The binder covers a patch of β-strands and adjoining loops on a lipocalin/cytosolic fatty-acid binding domain-containing protein. This surface mixes nonpolar side chains with polar and charged groups and exposed backbone.

Target sequence: MGRFASSGARRVVVLVLLGALAACNRSAPPPAQTGFRNAEALIGATSRYDAARFGGDWQVRAAFPNDANLRAVTFAPQGPTLIEHRQSCDAAGICTDRRDLWALSEEGPGRYTMRAAMGGAERAFWVLWVDEGFRTAVIGSPEGGYGWILDRQATGGEDRITAAQEILDFNGYDLSALQMRR

Starting minibinder, 63 residues: MNLNDIRYVKLELDGEVRGPVALLLDPNDIVYAQDADEGSPEPYPKDDPRYAIFVRALERAAQ

Predicted complex (target, then binder):
Amino acid sequence: MGRFASSGARRVVVLVLLGALAACNRSAPPPAQTGFRNAEALIGATSRYDAARFGGDWQVRAAFPNDANLRAVTFAPQGPTLIEHRQSCDAAGICTDRRDLWALSEEGPGRYTMRAAMGGAERAFWVLWVDEGFRTAVIGSPEGGYGWILDRQATGGEDRITAAQEILDFNGYDLSALQMRR
Amino acid sequence: MNLNDIRYVKLELDGEVRGPVALLLDPNDIVYAQDADEGSPEPYPKDDPRYAIFVRALERAAQ
Repeated sequence: MGRFASSGARRVVVLVLLGALAACNRSAPPPAQTGFRNAEALIGATSRYDAARFGGDWQVRAAFPNDANLRAVTFAPQGPTLIEHRQSCDAAGICTDRRDLWALSEEGPGRYTMRAAMGGAERAFWVLWVDEGFRTAVIGSPEGGYGWILDRQATGGEDRITAAQEILDFNGYDLSALQMRR
Repeated sequence: MNLNDIRYVKLELDGEVRGPVALLLDPNDIVYAQDADEGSPEPYPKDDPRYAIFVRALERAAQ
């Protein structure tokens, strides 16, 4: 049985200091699990953005848990509009496909407000990065309620996908919650 | 004419006037239609008999 009395006075001082550090850290608790990024971090849309080149189909290569069923998106620059393509499968392997339609209002290059077609929902849609070939993209929002890594292909391009993760991190996203799709 | 924008139209579907129906032609030539009573938009590819009806409604709404 170990002894309790190993230099208690110095340990009391250490515990007080640790308590003070813990108290200082409580000044910035995030809201309970409503967001995936540090709201105080900077975030910005890419200066490379070109709406026509961003158009068409994108496969979701990574997303946070709230978008676990999001498989792909389709962007139409002339709306602009976005279609989210979702698939959920039950434990028996029976899958259901669903879609969400969004009208987008441009706030600036690569920065949109998305509004659900049937009303109610609204959120920011910012293109944080695209590679030079518009093959890989990173999507996020200042509120950090979602974030995506998109690619034209469902697999491959691992160097671009790694770069996209770094972009999410630089924009304040918590990558420990990010779910990779390959 | 911009058919890739979401338009809200009244349509006759199966003998019943419905609306507003949200219509969207995507870049892959699929029309998506969402009635207020529907939980998820339904896709209508080019070979669906309702496709031409939806595209004409989009054209009228875009003018």

All structures and binding effects here are computed predictions, not laboratory measurements. Each mutant makes its swaps in the parent sequence, meaning the best binder so far.

## Mutant 1: Gln34Leu + Ala36Phe

Binder Gln34, in strand 4, rests against target Met118, which the binder's loop residue Ala36 only grazes. The predicted effect of the pair is much weaker binding. No reliable bound arrangement emerges, so neither swap can be singled out, and the parent sequence stays.

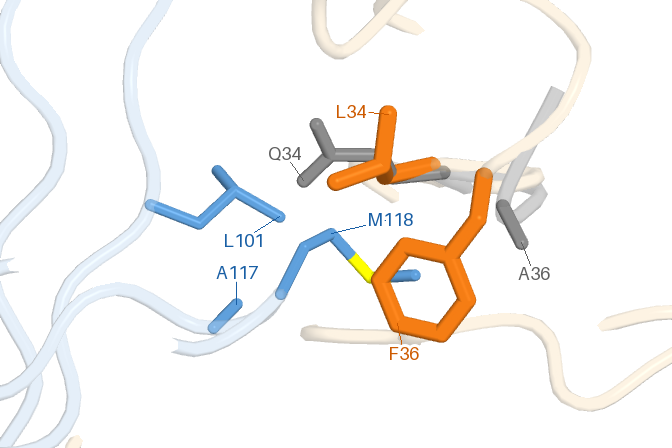
Gln34Leu + Ala36Phe laid onto the parent pose near target Leu101, Ala117 and Met118, with old side chains gray, new ones orange and target residues blue. Here and below, any dashes link polar atoms that lie close in one sampled model; a bond that most other predictions lack is treated as absent in the text.

## Mutant 2: Asn4Met + Ala36Ile

In the binder's loops, Asn4 touches target Ala76 and hydrogen-bonds through its backbone to target Thr81, while Ala36 brushes target Met118. Following these swaps, the complex shows severely impaired predicted binding. The binder's placement is uncertain, and either swap could be responsible.

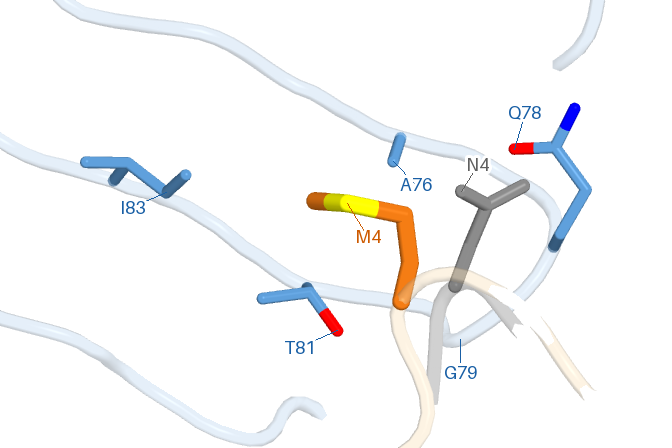
Asn4Met beside target Ala76, Gln78 and Thr81.

## Mutant 3: Ser40Gly

Binder loop residue Ser40 hydrogen-bonds to the backbone of target Arg99. In the parent sequence, glycine is predicted to be highly unfavorable to binding. No clear pose remains, perhaps because glycine removes the hydroxyl and loosens the loop.

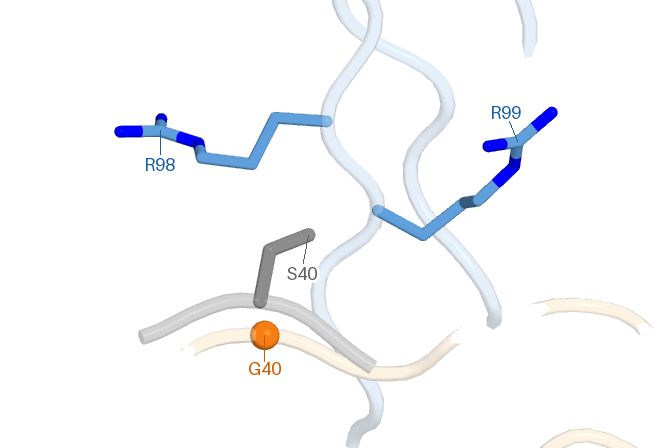
Ser40Gly beside target Arg98 and Arg99.

## Mutant 4: Ile6Ala + Asp26Glu

Binder loop residue Ile6 nestles among target Thr81, Leu101, Trp102, Ala103 and Ala117, while Asp26, in strand 3, skims target Ile83. The expected effect is much weaker binding. The complex is poorly defined. Lost nonpolar bulk at position 6 is a plausible cause, though neither swap is tested alone.

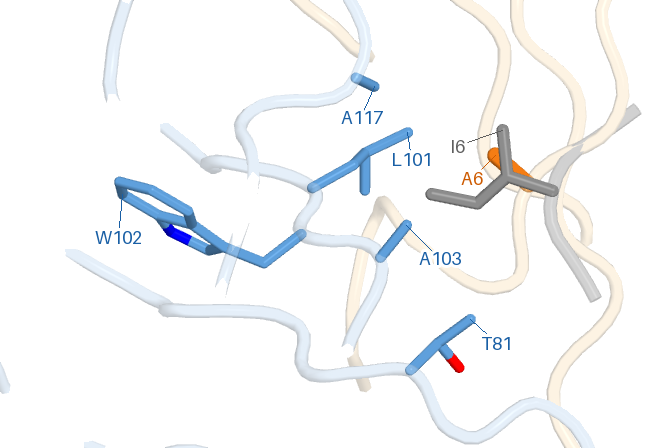
Ile6Ala laid onto the parent pose among target Thr81, Leu101, Trp102, Ala103 and Ala117.

## Mutant 5: Tyr32Met

Binder Tyr32, in strand 4, lies across target Ile83, His85, Arg99 and Leu101. Following the swap, modelled binding is greatly impaired. The binder finds no dependable position, suggesting that flexible methionine cannot replace a broad ring over these strands.

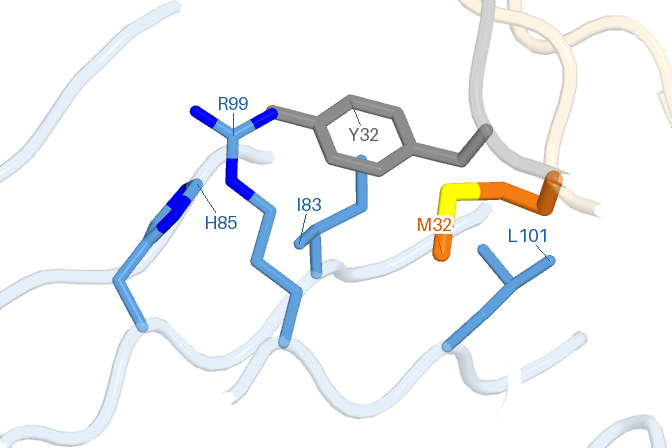
Tyr32Met with target Ile83, His85, Arg99 and Leu101.

## Mutant 6: Ile6Met + Ala22Met

Binder Ile6 occupies the patch around target Leu101, and Ala22, in strand 3, lightly touches target Ala117 and Met118. In the prediction, the two methionines seem very unfavorable to binding. No convincing complex forms. The patch may need isoleucine's branched shape, or position 22 may lack room.

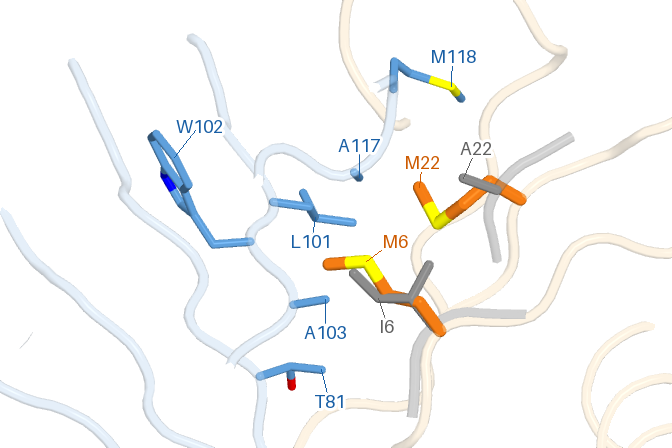
Ile6Met + Ala22Met near target Leu101, Trp102, Ala117 and Met118.

## Mutant 7: Asn4Ile

Binder Asn4, which contacts target Ala76 and Thr81, now changes alone. The computed effect is that binding gets far weaker. The pose is unresolved, but a β-branched side chain might distort the loop whose backbone bonds to target Thr81.

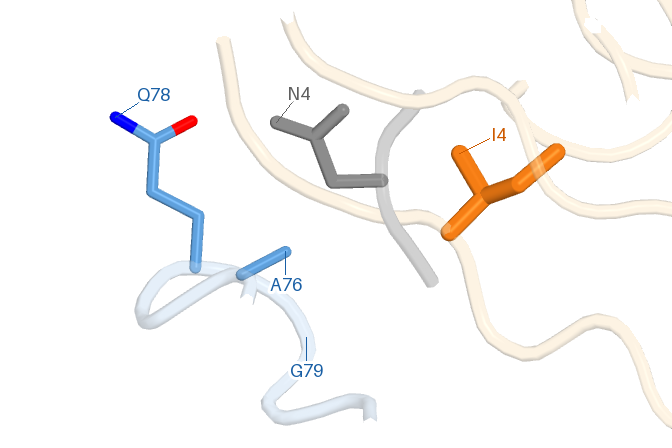
Asn4Ile laid onto the parent pose near target Ala76, Gln78 and Gly79.

## Mutant 8: Asn4Leu

Leucine replaces the amide of binder Asn4, beside target Ala76, with a nonpolar group of similar shape. Following this swap, predicted binding falls sharply. With no trustworthy pose for either leucine or isoleucine, loss of the polar amide looks a likelier cause than branching.

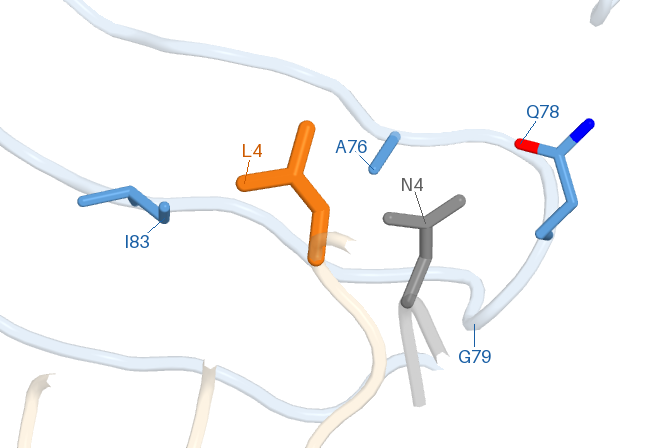
Asn4Leu near target Ala76, Gln78, Gly79 and Ile83.

## Mutant 9: Asn4Leu + Ala36Arg

Binder Asn4 again loses its amide beside target Ala76, while Ala36, at the edge of target Met118, becomes long and charged. The pair is modelled as strongly unfavorable to binding. Placement is uncertain, and arginine apparently fails to offset Asn4Leu.

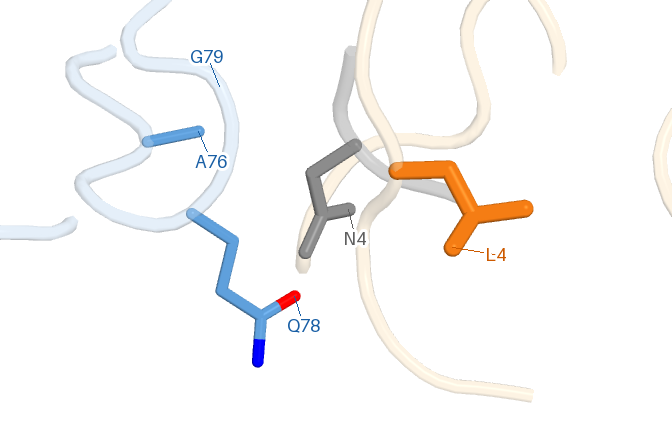
Asn4Leu beside target Ala76, Gln78 and Gly79.

## Mutant 10: Ser40Asp

A carboxylate replaces the binder hydroxyl that bonds to the backbone of target Arg99. The predicted effect is much weaker binding, and the starting design remains the parent sequence. No settled pose appears. Like glycine, charged aspartate has no side-chain hydrogen-bond donor, which may explain both results.

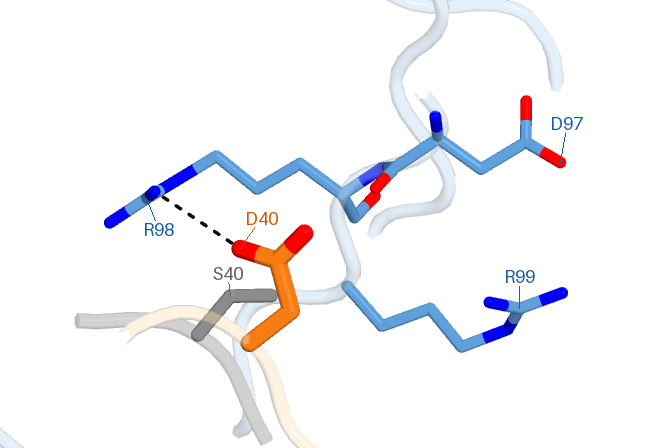
Ser40Asp near target Asp97, Arg98 and Arg99.

## Mutant 11: Gly39Pro

Binder loop residue Gly39 has no consistent contact with the target. Following the swap, the complex shows improved predicted binding, and Gly39Pro enters the parent sequence. Proline only grazes target Arg98, so the gain may come from its ring stiffening the loop that presents binder Ser40.

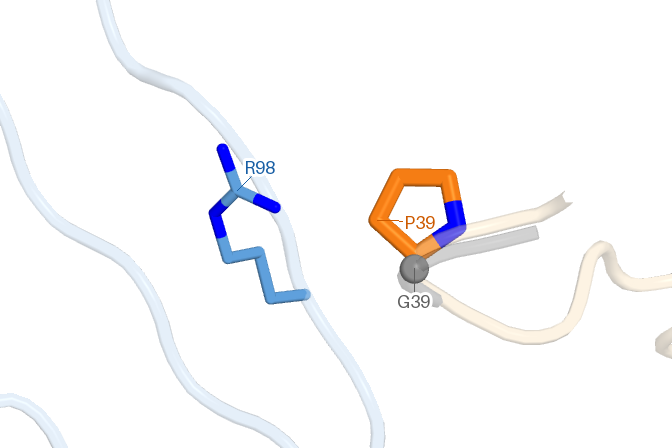
Gly39Pro beside target Arg98.

## Mutant 12: Asp5Pro

Binder loop residue Asp5 makes glancing contact with target Gly79 and Thr81. In this parent sequence, proline is predicted to be very unfavorable to binding and is not kept. It settles against target Gly79, but binder Asn4 loses its backbone hydrogen bond to target Thr81, which may outweigh the added contact.

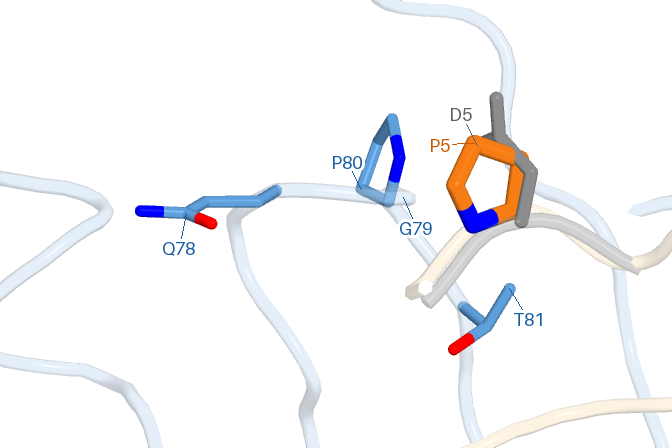
Asp5Pro with target Gln78, Gly79, Pro80 and Thr81.

## Mutant 13: Tyr8Lys

Binder Tyr8, in strand 1, leans on target Ala117 and hydrogen-bonds to its backbone. The expected effect is weaker binding, so the parent sequence stands. Lysine keeps the hydrogen bond but gives up the packing, a plausible cost in this background.

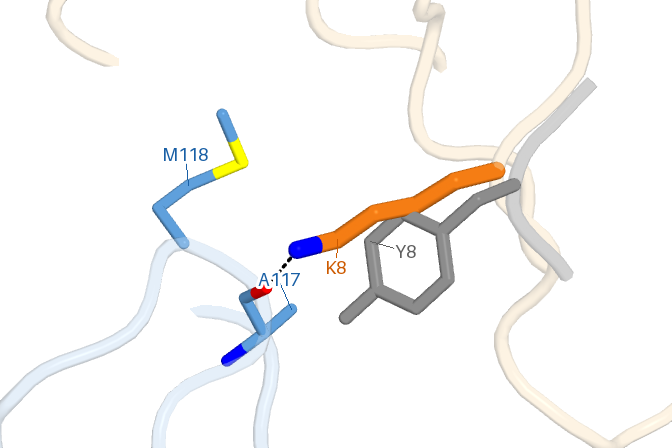
Tyr8Lys beside target Ala117 and Met118.

## Mutant 14: Ser40Gly + Pro41Val

Binder Ser40 bonds to the backbone of target Arg99. Its loop neighbor Pro41 lies against target Arg99 and Leu101, bonding to that arginine through its own backbone. Following both swaps, computed binding is severely impaired.

Val41 keeps those contacts and adds a backbone-to-backbone bond with target Arg99, and binder Tyr8 reaches target Met118. However, Gly40 merely brushes target Arg99 and Asp100, binder Asn2 loses its packing with target Gln78, and binder Asn4 loses its hold on target Ala76 and Thr81. The missing hydroxyl could suffice as an explanation, given Ser40Gly alone.

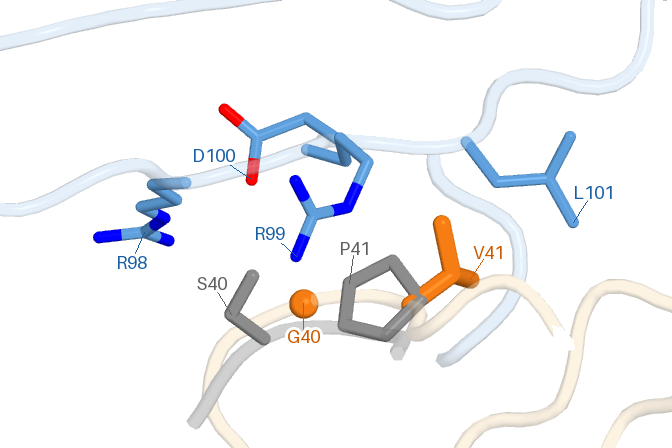
Ser40Gly + Pro41Val along target Arg98, Arg99, Asp100 and Leu101.

## Mutant 15: Leu24Val

Binder Leu24, in strand 3, contacts target Thr81, Ile83 and Leu101. Valine seems favorable to modelled binding and joins Gly39Pro in the parent sequence. It keeps target Thr81 and Leu101 but no longer reaches Ile83. These contacts do not explain the gain, though valine's preference for strands may contribute.

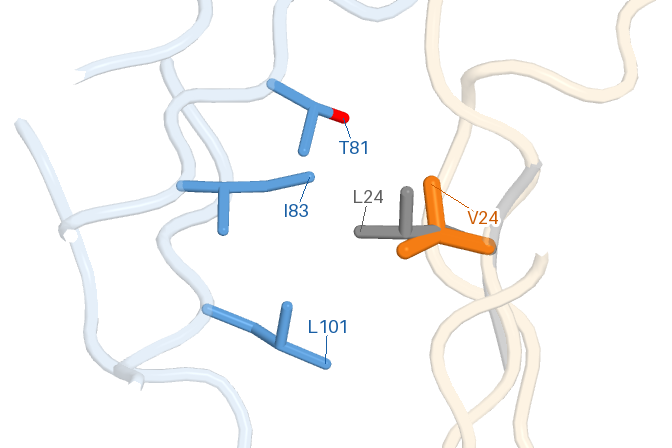
Leu24Val with target Thr81, Ile83 and Leu101.

## Mutant 16: Pro41Leu

In the current parent sequence, Pro41 rests on target Arg99 and Leu101. The predicted effect of leucine is far weaker binding, so proline stays. The binder adopts a different pose, in which Leu41 touches target Leu101 but trades packing against Arg99 for a bond between their backbones. Proline's ring probably helps hold the loop in shape.

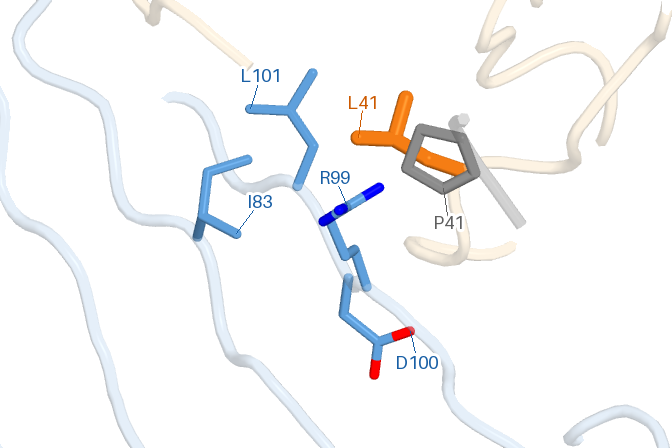
Pro41Leu near target Ile83, Arg99, Asp100 and Leu101.

## Mutant 17: Asp5Pro + Tyr8Lys

Binder Asp5 skims target Gly79 and Thr81, while Tyr8 touches target Ala117 and bonds to its backbone. Following the two swaps, the complex shows improved predicted binding, and both are kept.

Pro5 sits against target Gly79, Lys8 retains the hydrogen bond, and binder Glu42 gains a salt bridge with target Arg99. This time the bond from binder Asn4 to target Thr81 survives. Each swap was unfavorable alone before Leu24Val, so the reversal could reflect their pairing, the valine background, or both.

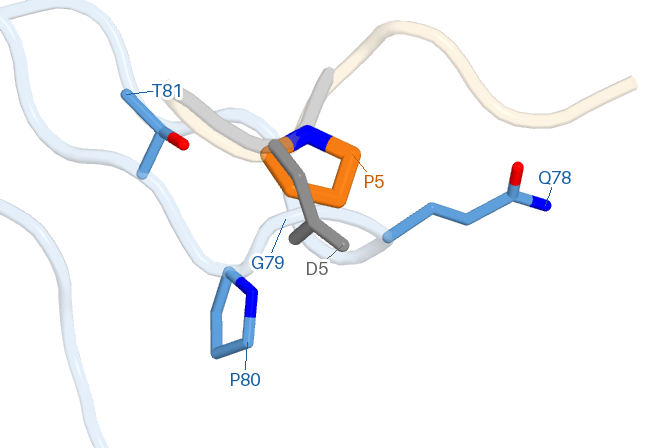
Asp5Pro beside target Gln78, Gly79, Pro80 and Thr81.

## What the predictions favor

The best design carries Asp5Pro + Tyr8Lys + Leu24Val + Gly39Pro. It has a confidently modelled interface and is predicted to bind far better than the start.

Final sequence: MNLNPIRKVKLELDGEVRGPVALVLDPNDIVYAQDADEPSPEPYPKDDPRYAIFVRALERAAQ

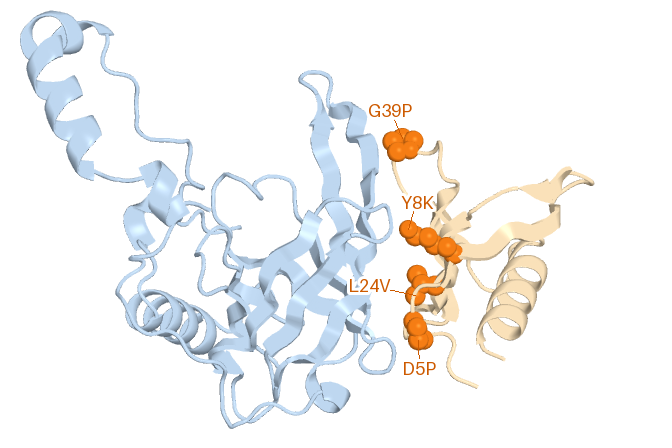
The final complex, with the target pale blue, the binder pale orange and side chains that differ from the start as orange spheres.

At the center, the predictions favor nonpolar side chains of particular shapes around target Leu101: branched Ile6, compact Val24 and aromatic Tyr32 on the binder. Position 6 is less certain, since it changes only alongside other swaps.

Around them, the predictions favor polar groups and constrained loops. These include the binder's Asn4 amide near target Ala76 and its Ser40 hydroxyl, flanked by prolines, at the backbone of target Arg99. Binder Asn2, Asn28 and Glu42 add polar links to target Gln78, Asp57 and Arg99 respectively, though no swap tests them. Binder Pro5 and Lys8 are supported only together, with Val24 present.

The swaps to avoid are nonpolar replacements for binder Asn4, methionine at position 32, and loss of Ser40 or Pro41. Extra bulk near target Met118 also fares poorly, though it is tried only in pairs. Added hydrophobicity alone is not expected to help, and a new contact appears to be worth little when it costs the hydrogen bonds to target Thr81 or Arg99.